# Substitutions in a minibinder against a sulfurtransferase

The target was a sulfurtransferase from a Gammaproteobacteria bacterium.

Target sequence: MHTKFGDLDVIEFDDEGFLKVPSQWNVEIATNTAKEKDIELSEAHWTVINAARSFYAKTGISPSMRPLIKIVESEDATIANSITLAQLFTPQVTRRVAQIAGIPKPSDCL

Starting binder sequence: DELAALSPEERRVFLDAMARGGERLGFQDEREQDAFWEDFERDARRRGITDAKILVRLYELVVAALRRAARRRQ

This is the structural model for those sequences.
């Protein structure tokens, strides 16, 4: 785990709440982003965040809801459903996941 | 090559998905992406492919290929 750095980095988000510089993403940024949206990250949240980041790394796009459910299912079937994901990432699941995971806005064209 | 590692049924699912996606050329929004996923998963299930990790791998290959094709149009 990386040591936290104080106030030296300039971390910018766009007008829609997405991280501008993806390479700056880390656990502290994700945790703070989630807190701003009233989300306290649990192990279940991290399973979803990590799955979404892996999907983005392989495909170049952020997952929409059904692919998200399936990629989460491949890691933990017990949380891989729309009801549980909505409880974890209220109110806009795919949008909240992308904002917290530091990946692009879903709905980008291919 | 990742495609060379696919079983015959996995390759059929991939090729059929590419044909469906290629005609549409990219996804217009999340609803279209979800609908494409549903068709993909239904086709895979009918061919006996139900393991989530296999389905994810195949879908990732399809999306990556479709994205490359769509970017060439721009």
């Amino acid at each position: 785990m990386h040591t936290k750095f104080g106030d030296l980095d300039v971390i910018e988000f766009d007008d829609e709440g997405f991280l501008k510089v993806p390479s700056q993403w880390n656990v502290e940024i994700a945790t703070n982003t989630a807190k701003e949206k009233d989300i306290e990250l649990s192990e279940a949240h991290w399973t979803v965040i990590n799955a979404a980041r892996s999907f983005y790394a392989k495909t170049g796009i952020s997952p929409s809801m059904r692919p998200l459910i399936k990629i989460v299912e491949s890691e933990d079937a017990t949380i891989a459903n729309s009801i549980t994901l909505a409880q974890l990432f209220t109110p806009q699941v795919t949008r909240r996941v992308a904002q917290i995971a530091g990946i692009p806005k879903p709905s980008d064209c291919l | 090559d990742e495609l060379a590692a696919l079983s015959p049924e996995e390759r059929r699912v991939f090729l059929d998905a590419m044909a469906r996606g290629g005609e549409r050329l990219g996804f217009q929004d999340e609803r279209e992406q979800d609908a494409f996923w549903e068709d993909f998963e239904r086709d895979a299930r009918r061919r006996g492919i139900t393991d989530a990790k296999i389905l994810v791998r195949l879908y990732e290959l399809v999306v990556a290929a479709l994205r490359r094709a769509a970017r060439r149009r721009q």

All structures and binding outcomes described here are computational predictions, and none was measured.

## 1. Q28->S/V56->I

Q28->S/V56->I was strongly disfavored by the calculation relative to the parent (the best design so far, here the starting binder), which was retained. Binder Q28, in a loop, had only grazed target S107, whereas V56 in helix 3 had rested against target K70 and I71. The mutant could not be placed reliably. Isoleucine's extra carbon may have crowded a close fit, but neither substitution was tested alone.

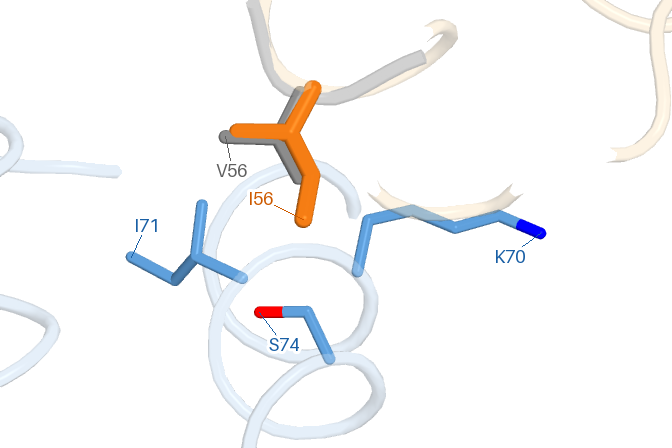
V56->I is shown beside target K70, I71 and S74, with the old side chain gray, the new one orange and target residues blue. Dashes in these pictures mark polar contacts in a single prediction; some don't hold up in repeat predictions, and the text doesn't count them.

## 2. V56->E/R67->A

The calculation strongly disfavored V56->E/R67->A, and no dependable complex emerged. Glutamate put a charge where valine had met target I71. Alanine removed the helix 3 arginine that had hydrogen-bonded to the backbone of target G60 and touched target L110. Either could have contributed.

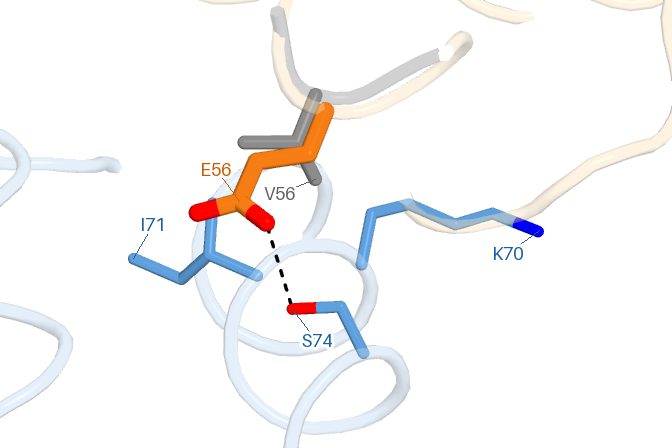
V56->E is shown with target K70, I71 and S74.

## 3. F27->W/K53->T

F27->W/K53->T was also heavily disfavored, leaving the binding geometry uncertain. The binder's loop residue F27 had lain against target L110, and K53 in helix 3 had hydrogen-bonded to the backbone of target S74. Tryptophan needs more room, while threonine has less reach and suits helices poorly.

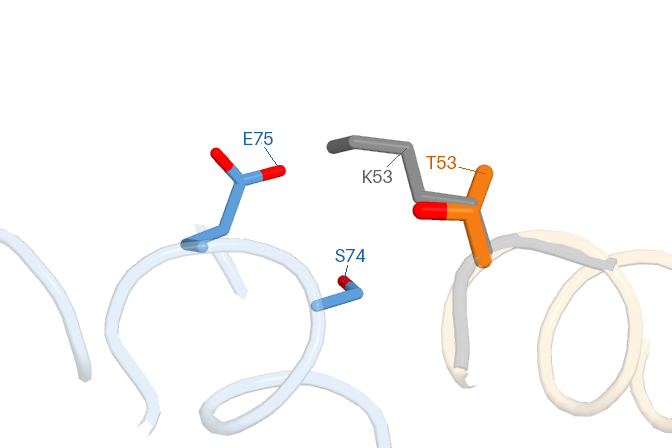
K53->T is overlaid on the parent's pose near target S74 and E75.

## 4. Q33->M/E38->F

Q33->M/E38->F was disfavored by a wide margin and gave no credible pose. In binder helix 2, Q33 had hydrogen-bonded to target S64, and E38 had formed a salt bridge with target R66. Nonpolar side chains could reproduce neither interaction, a plausible reason for the decline.

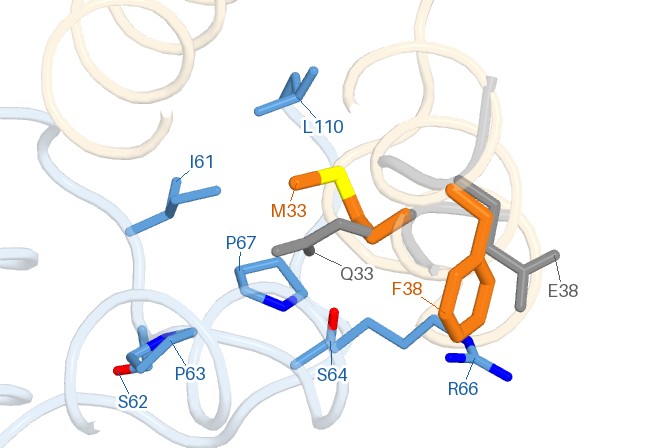
Q33->M/E38->F is overlaid on the parent's pose near target S64, R66 and P67.

## 5. K53->H/Y59->L

The calculation was essentially indifferent to K53->H/Y59->L, so the parent stood. Binder H53 still touched target S74 but lacked lysine's hydrogen bond. In helix 3, L59 kept tyrosine's contacts with target F55 and P67 and added target K70, which binder W37 no longer met. Binder Q33 also lost a hydrogen bond to target S64. In this pairing, an aliphatic side chain apparently sufficed at position 59.

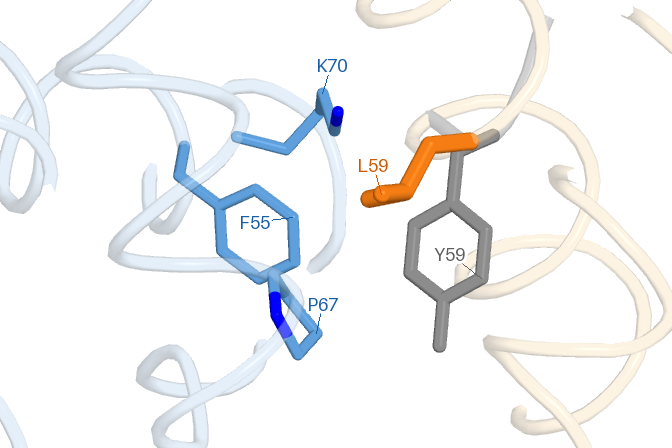
Y59->L is shown with target F55, P67 and K70.

## 6. E38->W/A52->H

E38->W/A52->H was strongly disfavored, with no reliable placement of the binder. Tryptophan removed the charge that had paired with target R66. Histidine added bulk in helix 3, where the small A52 had sat against target E73 and S74. Lost attraction and crowding were both possible causes.

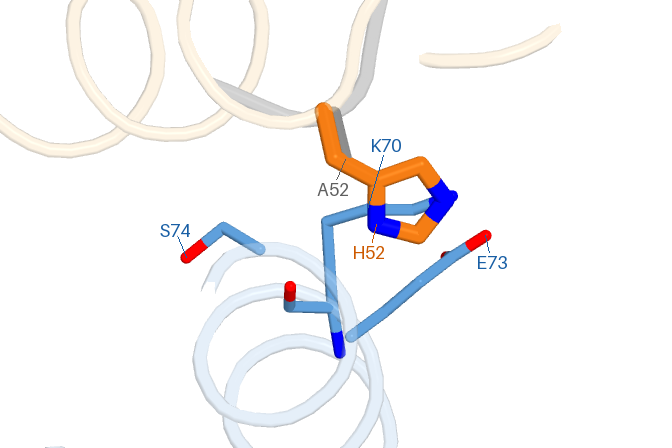
A52->H is overlaid on the parent's pose beside target K70, E73 and S74.

## 7. R67->M/Q74->E

R67->M/Q74->E was favored by the calculation and became the parent. Binder M67 gave up arginine's contacts with target G60 and L110 and settled against target I61, a natural partner for a flexible nonpolar chain. At the binder's C-terminus, E74 brushed target L110, where glutamine had made no lasting contact. The gain came despite binder R45 approaching the like-charged target K70. Hydrophobic contact may explain it, although M67 was not tested alone.

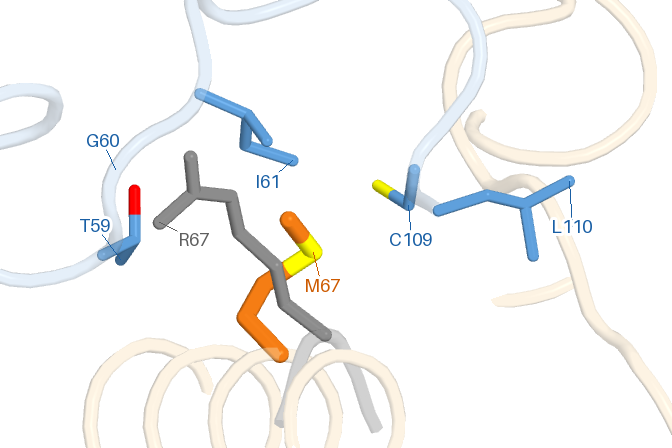
R67->M is shown with target G60, I61 and L110.

## 8. Q28->M/E38->Q

Against this new parent, Q28->M/E38->Q was strongly disfavored. Binder position 28 went from firm to marginal contact with target C109. Neutral Q38 lost the salt bridge and scarcely reached target R66. Binder E30 and Q33 also lost hydrogen bonds to target T94 and the S64 backbone, respectively. Since glutamine nearly matches glutamate in size, the result suggested that charge mattered at position 38.

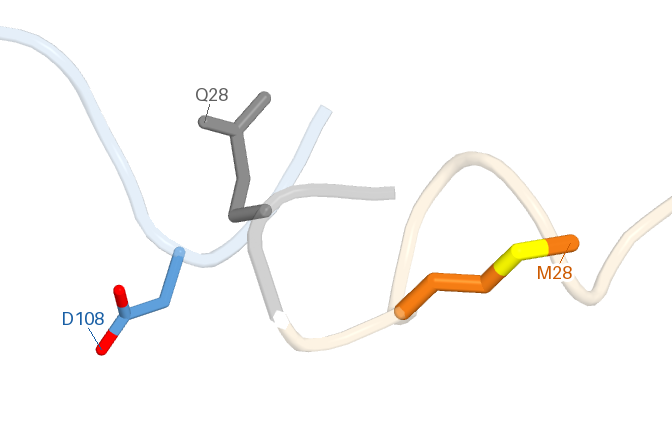
Q28->M is shown near target D108, with the parent laid onto the mutant's pose.

## 9. G26->A/E74->R

The calculation favored G26->A/E74->R, and both substitutions were carried forward. The binder's loop residue G26 had skimmed target C109, and E74 had skimmed target L110, but neither replacement made a steady contact. Elsewhere, binder L55 gained contact with target K70, while Q33 lost a hydrogen bond to target S64. The contacts offered no clear explanation, though alanine may have stiffened the loop.

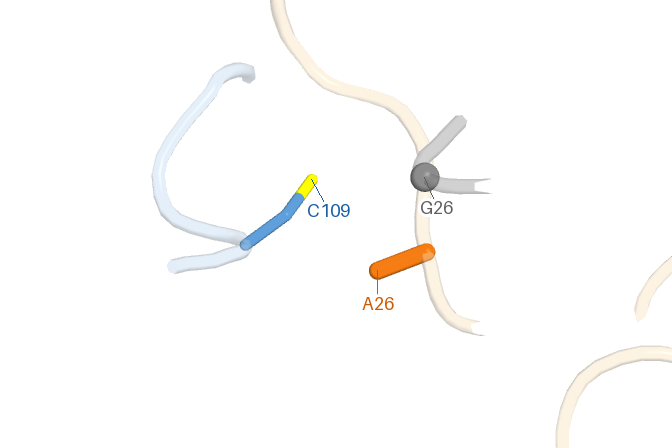
G26->A is shown near target C109.

## 10. D29->E/L55->M

D29->E/L55->M was heavily disfavored. The binder's loop residue 29 lost its faint contact with target S107, and M55 in helix 3 did not maintain leucine's contact with target K70. The binder shifted, gaining a salt bridge from K53 to target E75 but drawing E30 away from target S64, T94 and P106. Branched leucine may have fitted the hydrocarbon portion of K70 better.

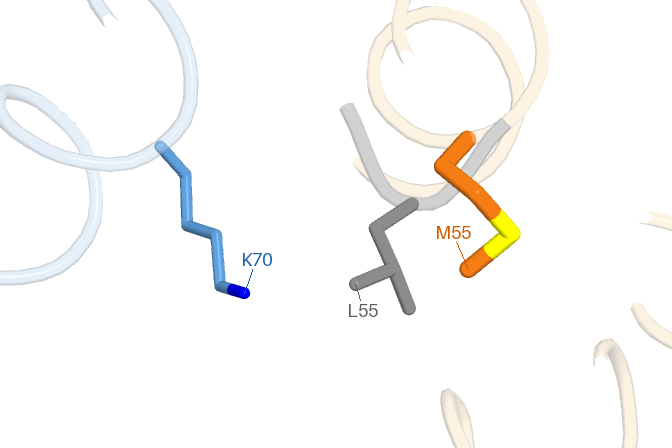
L55->M is shown with target K70.

## 11. E30->Q/Y59->R

For E30->Q/Y59->R, the calculation was strongly unfavorable and yielded no trustworthy complex. Binder E30, in helix 2, had lain against target S64, T94 and P106 and hydrogen-bonded to T94. Glutamine could in principle do likewise. Arginine, however, brought charge to the nonpolar patch at target F55 and P67, making it the likelier, though unproven, cause.

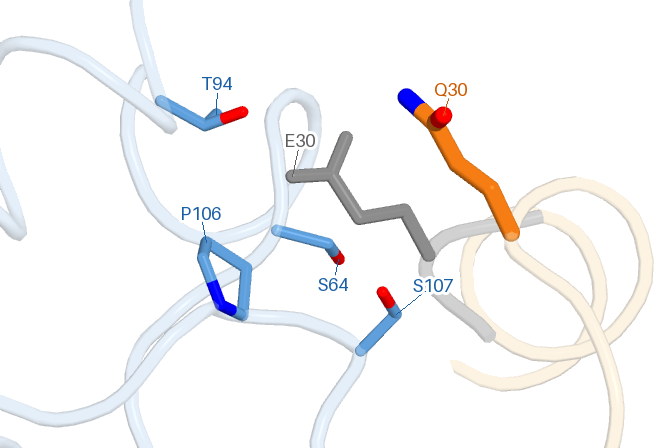
E30->Q is overlaid on the parent's pose among target S64, T94, P106 and S107.

## 12. D29->Q/E60->K

D29->Q/E60->K was disfavored by a large margin. In helix 3, binder E60 had contacted target F55 and T59 and formed a salt bridge with target K58. The mutant adopted a different pose, with Q29 glancing off target D15 instead of S107, and K60 just reaching target S82. Reversing the charge opposite K58 probably destabilized the original arrangement.

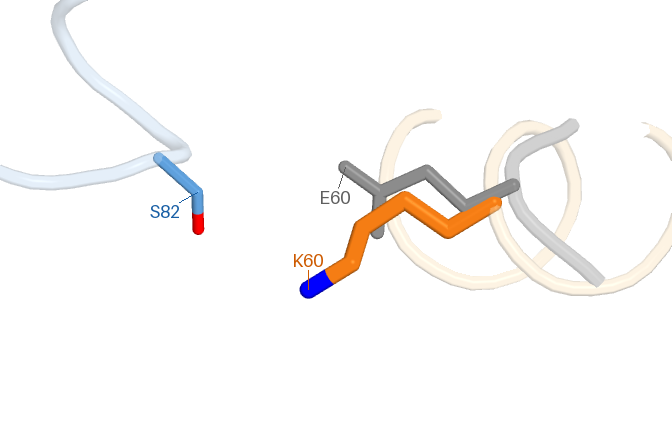
E60->K is shown near target S82, with the parent laid onto the mutant's pose.

## 13. A26->G/D34->E

A26->G/D34->E was disfavored, though not severely. Neither residue at binder position 26 held steady contact with the target. In helix 2, E34 preserved aspartate's hydrogen bonds to target S64 and the backbone of M65 and R66, and added a salt bridge with R66. These richer contacts did not explain the decline. A more mobile loop or the cost of ordering a longer side chain might have outweighed them.

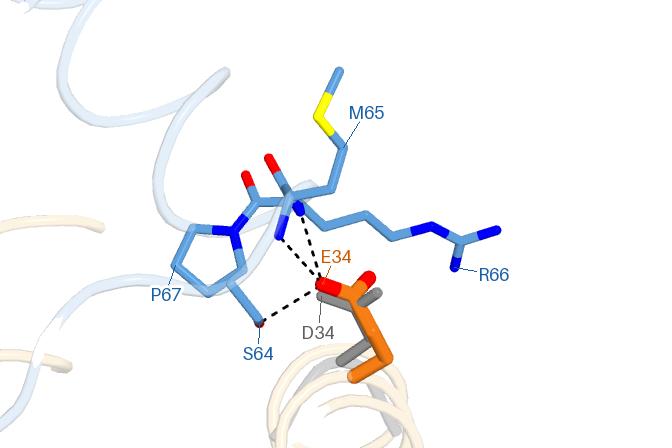
D34->E is shown with target S64, M65, R66 and P67.

## 14. Y59->I/E60->K

The calculation weighed heavily against Y59->I/E60->K. Binder I59 touched target K70 instead of F55 and P67. K60 stayed near target K58 without the salt bridge and hydrogen-bonded to target S54. As the pose shifted, binder E2 paired with K58, but E30 lost target S64, T94 and P106. This result again implicated the charge reversal, although isoleucine may have shared responsibility.

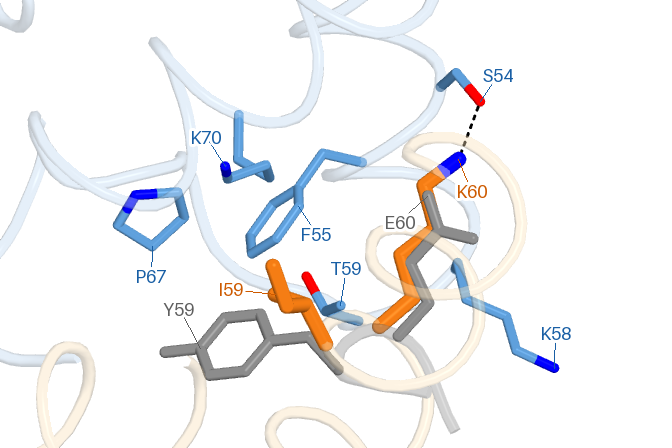
Y59->I/E60->K is shown with target S54, F55, K58, T59, P67 and K70.

## 15. L55->N/A64->G

L55->N/A64->G was strongly disfavored. Polar N55 kept only a trace of leucine's contact with target K70. Binder A64 had lightly touched target K58 and T59, while glycine grazed only T59. Binder D34 also lost its hydrogen bond to the target M65 backbone. Reduced nonpolar contact and a glycine within helix 3 could each have loosened the interface.

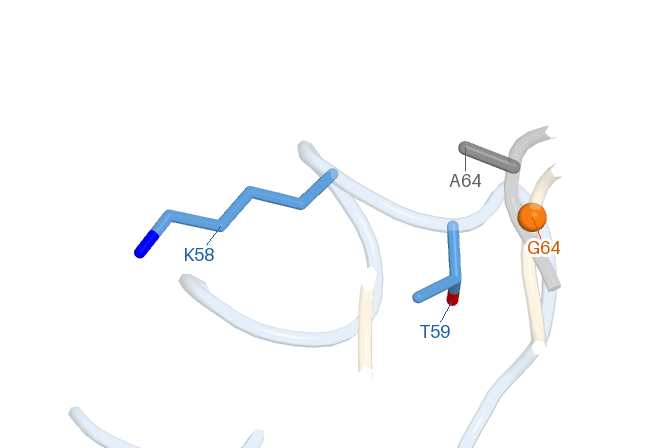
A64->G is shown with target K58 and T59.

## 16. Q33->R/D34->N

The calculation sharply disfavored Q33->R/D34->N. Binder Q33 had hydrogen-bonded to the backbone of target S62 and S64, whereas arginine lay against target S107 and C109. N34 kept only the hydrogen bond to the target R66 backbone. Backbone NH groups suit a carboxylate, and asparagine, with one oxygen replaced by a donor, probably served them less well.

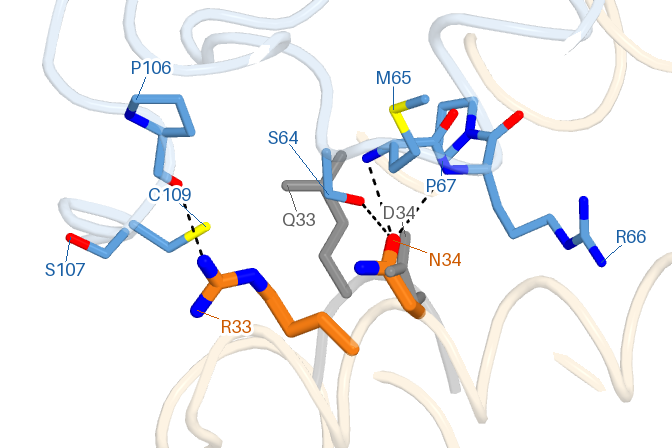
Q33->R/D34->N is shown with target S64, M65, R66, S107 and C109.

## 17. Q28->M/E30->I

Q28->M/E30->I was neither favored nor disfavored, and the parent was kept. Binder M28 lost glutamine's light contacts with target S107 and C109. I30 still lay against target S64, T94 and P106 without the hydrogen bond, while binder Q33 lost contacts along target S62 to S64. Filling the space at position 30 thus seemed more important than charge. Tolerance of M28 here also pointed to E38->Q as the main liability in mutant 8.

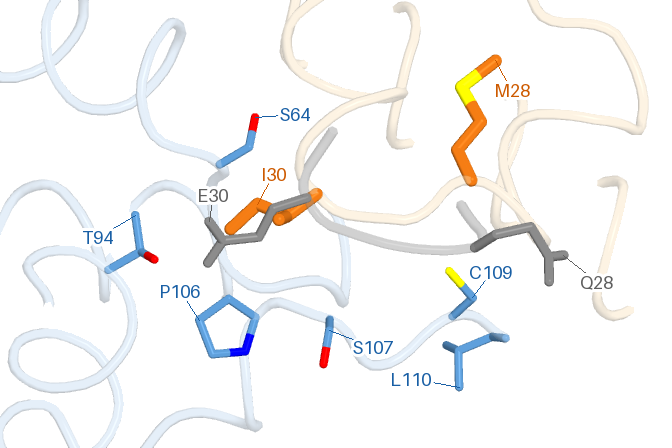
Q28->M/E30->I is shown with target S64, T94, P106, S107 and C109.

## 18. E30->D/Q33->V

E30->D/Q33->V was strongly disfavored by the calculation. Binder D30 left glutamate's site and approached the like-charged target D108, which V33 merely brushed after losing glutamine's hydrogen bonds. The pose shifted, and binder D34 lost its bonds to target S64, M65 and R66. Shortening both side chains apparently undermined the neighboring network.

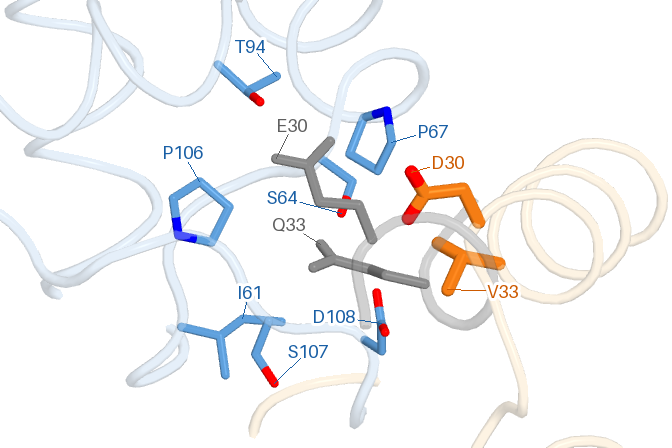
E30->D/Q33->V is shown with target S64, T94, P106 and D108.

## 19. D34->F/W37->E

D34->F/W37->E was heavily disfavored. Binder W37, in helix 2, had spread across target R66, P67 and K70. In the mutant's different pose, E37 met target T3, K4 and F5, and F34 had no stable partner. Losing both a hydrogen-bonding carboxylate and a broad ring probably left too little to hold the original site.

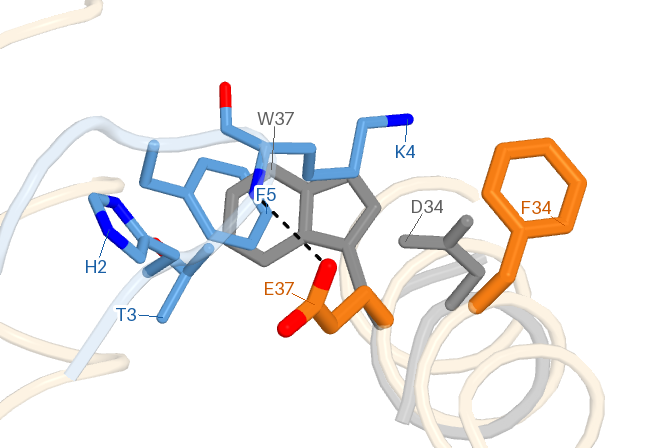
D34->F/W37->E is shown near target H2, T3, K4 and F5, with the parent laid onto the mutant's pose.

## The final design and the target's preferences

Mutant 9 was the best overall. It carried G26->A/R67->M/Q74->R relative to the start and had a confidently predicted interface.

Final binder sequence: DELAALSPEERRVFLDAMARGGERLAFQDEREQDAFWEDFERDARRRGITDAKILVRLYELVVAALMRAARRRR

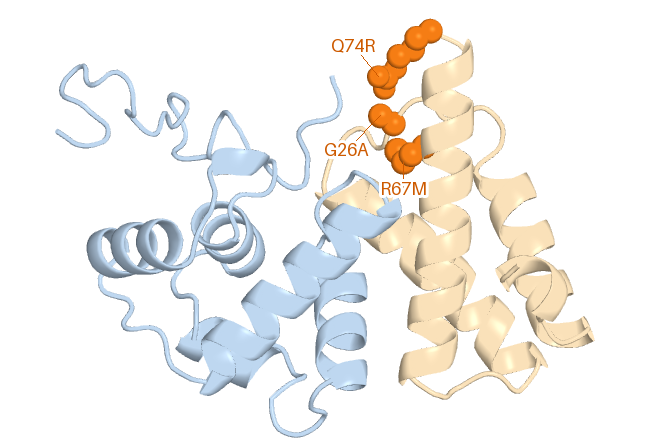
The final complex is shown with the target pale blue, the binder pale orange and side chains differing from the start as orange spheres.

Because substitutions came in pairs, preferences at single positions remained inferences. In binder helix 2, the predictions favored Q33 and D34 as hydrogen-bond partners for the target loop from S62 into R66, and W37 as a broad surface over target R66, P67 and K70. Position 30 accepted glutamate or isoleucine against target T94 and P106. Acidic residues faced the target's basic ones: E38 at R66, E41 at K70 and E60 at K58.

In helix 3, the predictions favored compact A52, L55 and V56 around target K70, tyrosine or leucine at 59 against target F55 and P67, and nonpolar V63 and M67 at target I61. They weighed against mutants that removed the charge at 38, reversed it at 60, replaced Q33 or D34, enlarged 52 or 56, or brought charge to the nonpolar contacts at 37, 56 and 59.